The target is a MADF domain-containing protein from Araneoidea.

Target sequence: MINSETLIALVHSNPELWDVGNMNYPNKSRRLKAWVCIAEKLGVTVEAAKSRWTNLRDLFRRELKKTLRMVKETGDPNAHEPRWRHFKSMLYLKDQMAKYETANCLQYDESLYPQTILGEP

Starting nanobody binder, numbered sequentially like the target: QVQLQESGGGLVQPGGSLRLSCAASGSTTDFNITGWYRQTPGNQRELVATIIFGVFPNYADSLKGRFTISRENAENTVYLQMNSLKPEDTAIYYCKYVELGYYTPSKSYWGQGTQVTVSS

All structures and binding outcomes here are computer predictions rather than measurements.

Let's talk about S106Q, in the binder's CDR3. It leaves predicted binding about the same. Serine hydrogen-bonds to target E81, whereas the longer glutamine lies against target N78 and bonds there. With other small contacts shifting too, this looks like an even trade, and the starting design remains the running best.

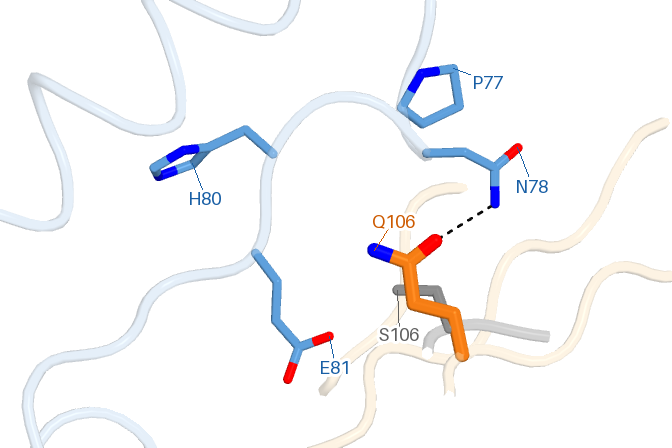
S106Q near target N78 and E81, with the old side chain gray, the new one orange and target residues blue. These views use one predicted model apiece and draw its polar contacts as dashes; the text counts only contacts that most of the models share.

When introduced into CDR1, D30E has little effect on predicted binding. Aspartate rests against target K94 and forms a salt bridge with it. Glutamate loses the close fit but keeps the bridge, suggesting that charge matters more than length.

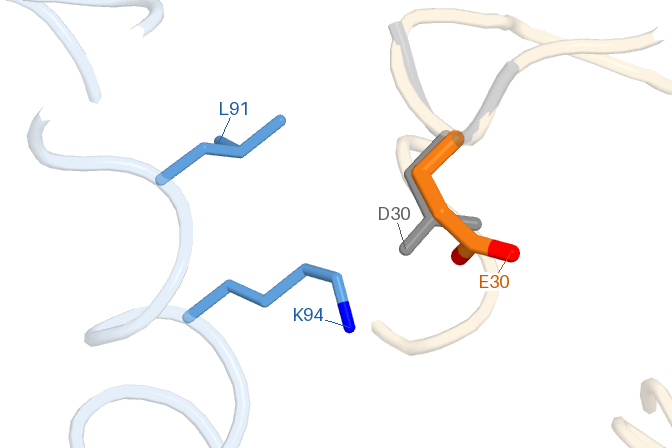
D30E with target L91 and K94.

The prediction for P105R, in CDR3, is that binding stays much as it is. Proline and arginine both only graze target E81, so the new positive charge gains no salt bridge. Elsewhere, binder R71 comes near the like-charged target K94, at no evident cost.

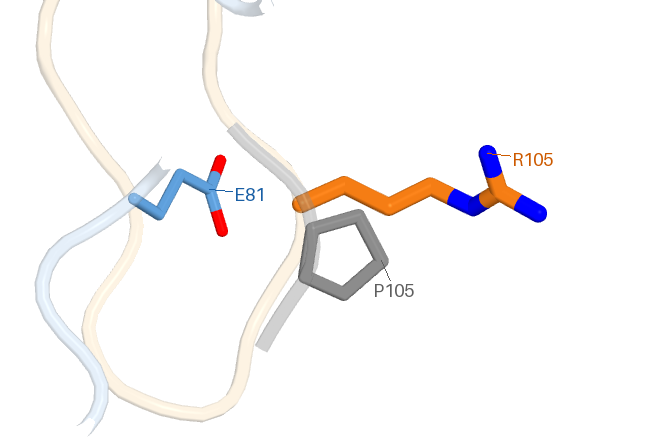
P105R with target E81.

With G101A, also in CDR3, predicted binding is comparable to the running best. Neither residue does more than brush target E81. Binder Y102 and S106 pick up hydrogen bonds and binder F56 loses touch with target E101, with no net benefit.

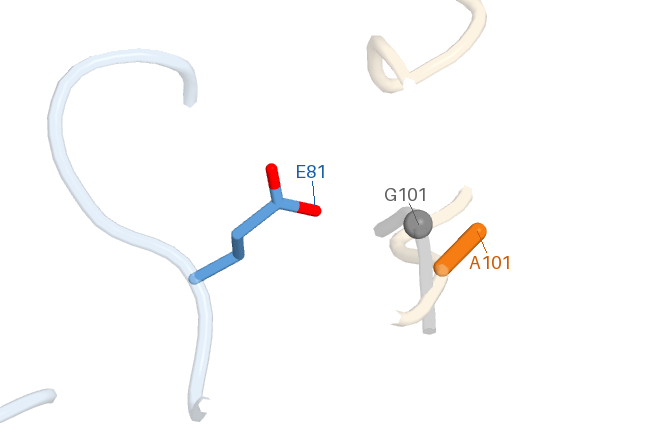
G101A with target E81.

The predicted effect of T104A, judged against the running best, is neutral. This CDR3 position hardly reaches target E81 with either side chain, so threonine's hydroxyl appears dispensable.

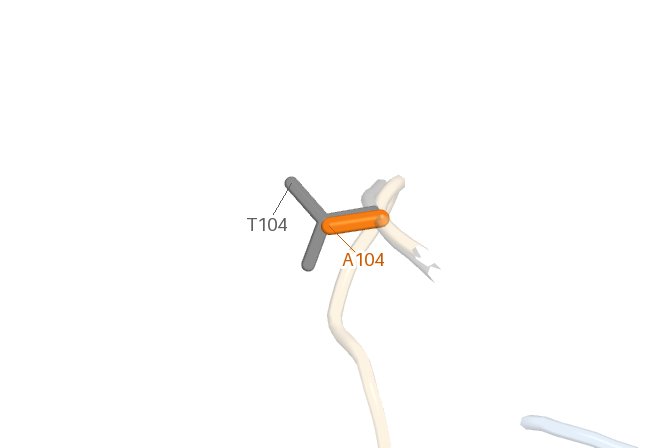
T104A, with no target residue close enough to draw.

Let's talk about L100Y, in CDR3. It helps predicted binding. Leucine only skims target P77, H80 and P82. Tyrosine settles against target P77, E81 and P82 and hydrogen-bonds to the backbone of P77 and H80. Flat rings sit well against prolines, and the fuller fit plausibly outweighs the hydrogen bonds that binder Y103 and S106 lose. This design becomes the running best.

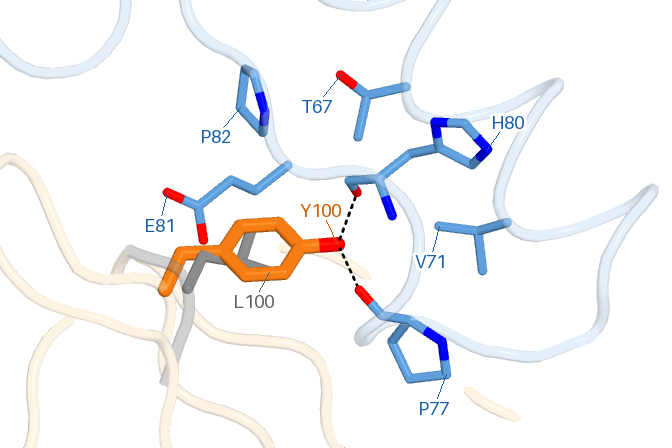
L100Y with target P77, H80, E81 and P82.

When introduced at that same position, Y100F makes little difference to predicted binding. Phenylalanine gives up the backbone hydrogen bonds and the contact with target P77, but still covers target E81 and P82. The ring therefore seems more important than the hydroxyl, although a new salt bridge between binder D61 and target K72 may compensate. Tyrosine stays.

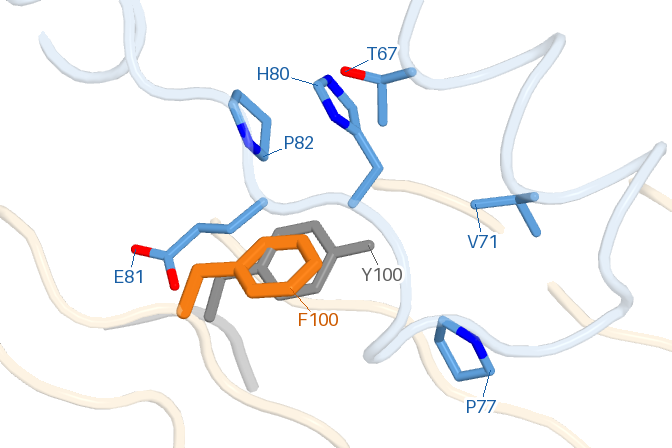
Y100F with target P77, H80, E81 and P82.

The expectation for D30R, back in CDR1, is weaker binding. Arginine loses aspartate's salt bridge to target K94 and only grazes target L91. Since glutamate is tolerated here, the likely lesson is that this lysine prefers a negative partner.

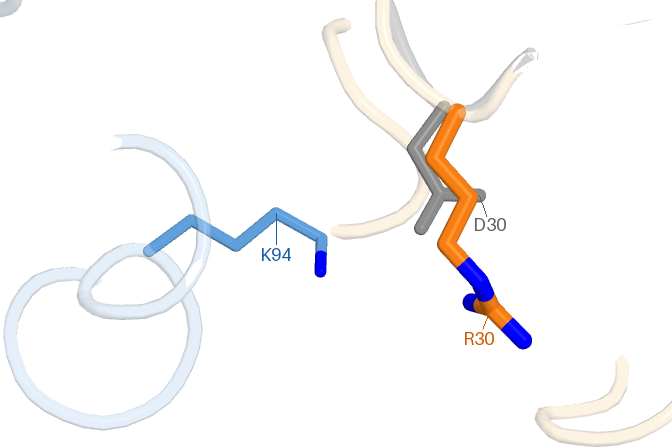
D30R with target K94.

With F56L, in CDR2, predicted binding falls far below the running best. Phenylalanine spans a hydrophobic patch on the target's helices, formed by L64, L68, M97 and A98. Leucine reaches only L64 and A98. It is hydrophobic too, but apparently too small to fill the site.

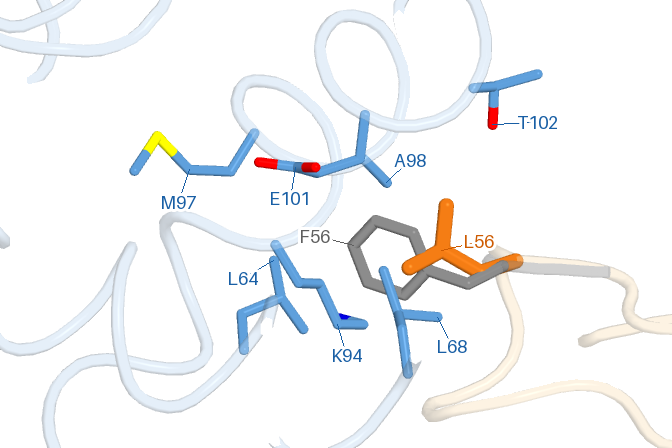
F56L with target L64, L68, M97 and A98.

The predicted effect of Y102F, in CDR3, is negligible. Tyrosine lies against target R85 and K88 and hydrogen-bonds to the R85 backbone. Phenylalanine loses that bond and rests against target W84 and R85, so the hydroxyl seems optional.

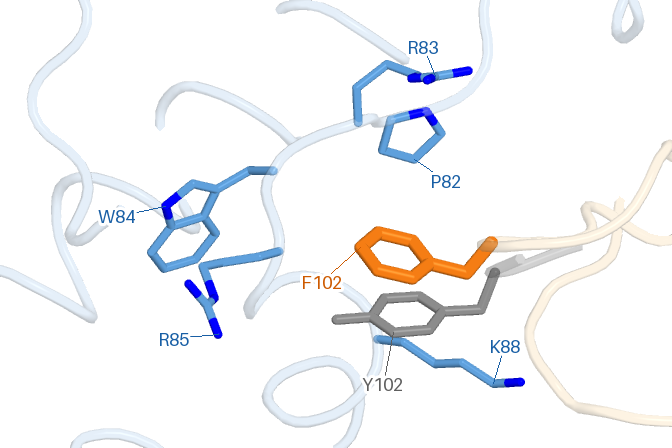
Y102F with target W84, R85 and K88.

Let's talk about S108E, in CDR3. It doesn't appreciably change predicted binding. Serine hydrogen-bonds to target N78, which glutamate scarcely contacts. That bond probably contributes little, as is common where water can stand in for a polar partner.

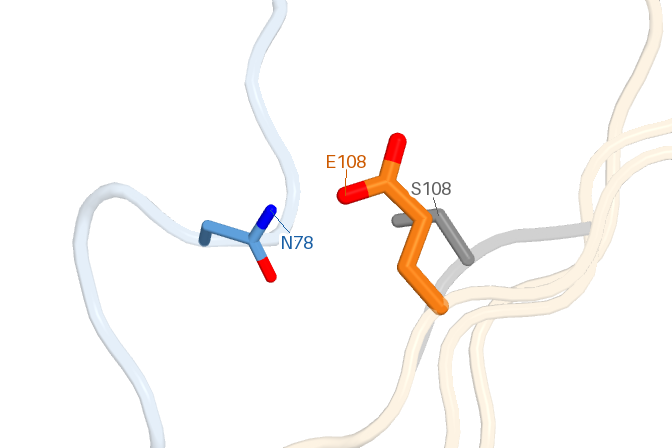
S108E with target N78.

When introduced into CDR2, N58T leaves predicted binding essentially unchanged. Asparagine and threonine both lean against target K72, so either small polar side chain seems to serve.

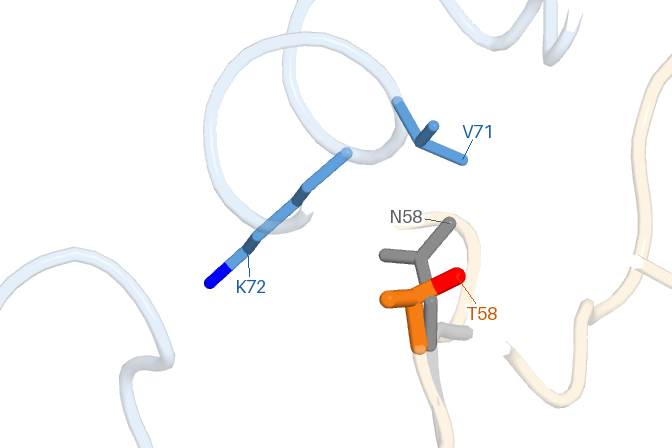
N58T with target V71 and K72.

The prediction for S106Q, now made on the design carrying Y100, is stronger binding. In this setting serine hydrogen-bonds to target N78. Glutamine keeps that bond, fits against N78 and also bonds to target E81. Earlier the edit exchanged one partner for another, but here it adds one, which may explain the different result. It joins L100Y in the running best.

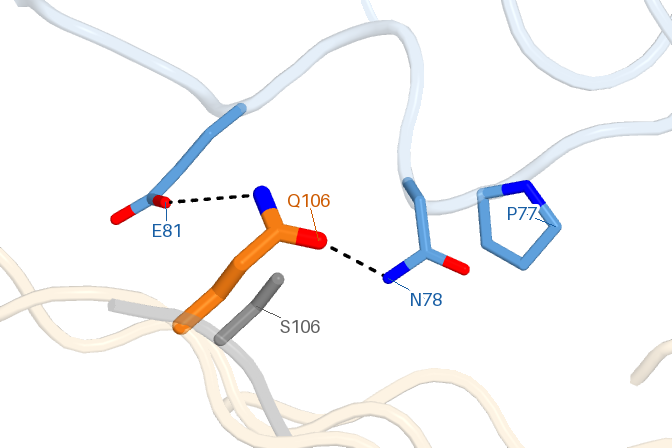
S106Q with target P77, N78 and E81.

With Y100R, in CDR3, predicted binding drops sharply relative to the running best. Arginine preserves the hydrogen bonds to the backbone of target P77 and H80 but loses the snug contact with target E81 and P82. Binder F31 also parts from target K88. Phenylalanine is tolerated without those bonds, so the two variants together point to the aromatic ring as the valuable feature.

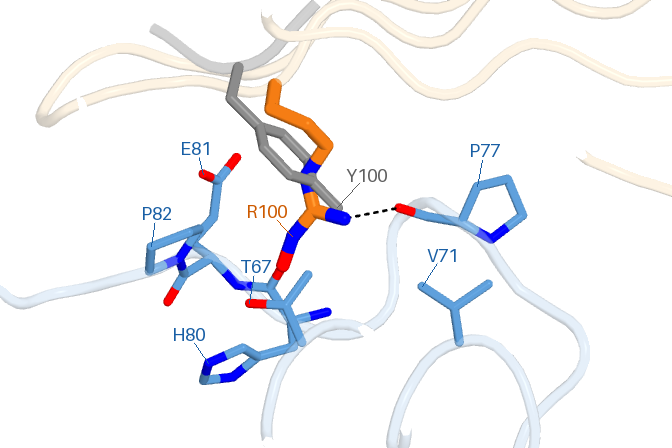
Y100R with target P77, H80, E81 and P82.

The predicted effect of F53Q, in CDR2, is a large reduction. Phenylalanine nestles among target L64, T67, F87 and L91. The glutamine variant cannot be placed reliably on the target, so its contacts are unknown. A polar amide is presumably a poor substitute for a ring in this mostly hydrophobic pocket.

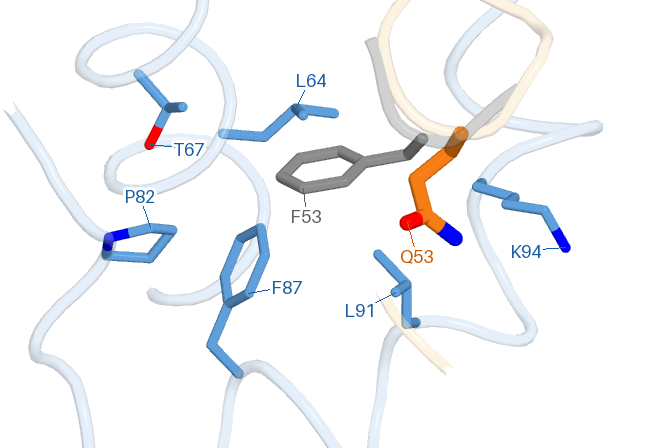
F53Q laid onto the earlier design's pose, with target L64, T67, F87 and L91.

Let's talk about N32S, in CDR1. It improves predicted binding, although neither residue makes a consistent contact with the target. Binder F53 gains contact with target P82, and binder Y102 shifts toward target E81 and P82, while the bonds from binder Y100 to target H80 and from Y102 to target R85 disappear. Serine may let the loops settle differently, but the contacts do not establish a cause. The edit is carried into the running best.

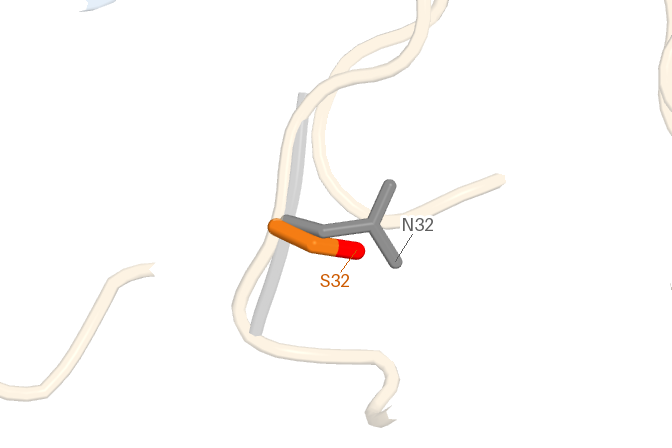
N32S, with no target residue close enough to draw.

When introduced next door in CDR1, I33L impairs predicted binding. Isoleucine touches target P77, and leucine touches both P77 and V71, so the local contacts do not explain the loss. Binder Y102 does slip from target E81 and P82 toward R85, hinting that the altered branching disturbs nearby loops.

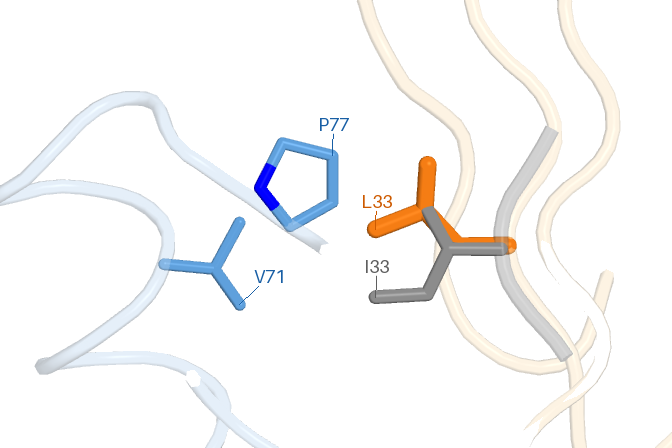
I33L with target V71 and P77.

The expectation for G101T, in CDR3, is essentially unchanged binding. Both residues hydrogen-bond to target E81 through their own backbone, which needs no particular side chain. Binder Y102 again leaves target E81 and P82, this time bonding to the backbone of target W84 and K88. That shift alone is therefore an uncertain explanation for the I33L result. Glycine stays.

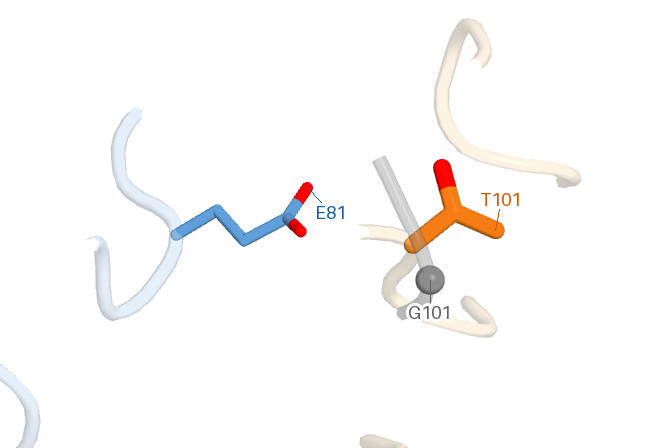
G101T with target E81.

The overall best design carries L100Y, S106Q and N32S. Its interface is modelled with confidence, and it is predicted to bind far better than the start.

Final sequence: QVQLQESGGGLVQPGGSLRLSCAASGSTTDFSITGWYRQTPGNQRELVATIIFGVFPNYADSLKGRFTISRENAENTVYLQMNSLKPEDTAIYYCKYVEYGYYTPQKSYWGQGTQVTVSS

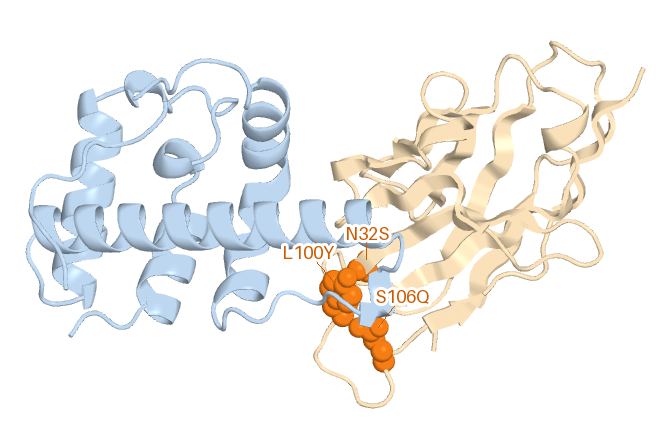
The whole final complex, with the target pale blue, the binder pale orange and side chains that differ from the start as orange spheres.

Against this target, the predictions chiefly favor aromatic rings at three binder positions. F53 fills the pocket around target L64, T67, F87 and L91, and F56 spans the patch around target L64, L68, M97 and A98. Tyrosine or phenylalanine at binder position 100 covers the target's loop at E81 and P82.

Around that core, they favor an acidic residue at binder position 30 facing target K94, isoleucine at 33 against target P77, and serine at 32, apparently for indirect reasons. With Y100 in place, they also favor glutamine at 106, beside target N78. Binder positions 58, 101, 102, 104, 105 and 108 tolerate the substitutions tried.

The changes predicted to cost most are shrinking F56 to leucine, making F53 polar and replacing the ring at 100 with arginine. Reversing the charge at 30 and putting leucine at 33 are also disfavored. Overall, the predictions reward well-filled surfaces more consistently than individual hydrogen bonds.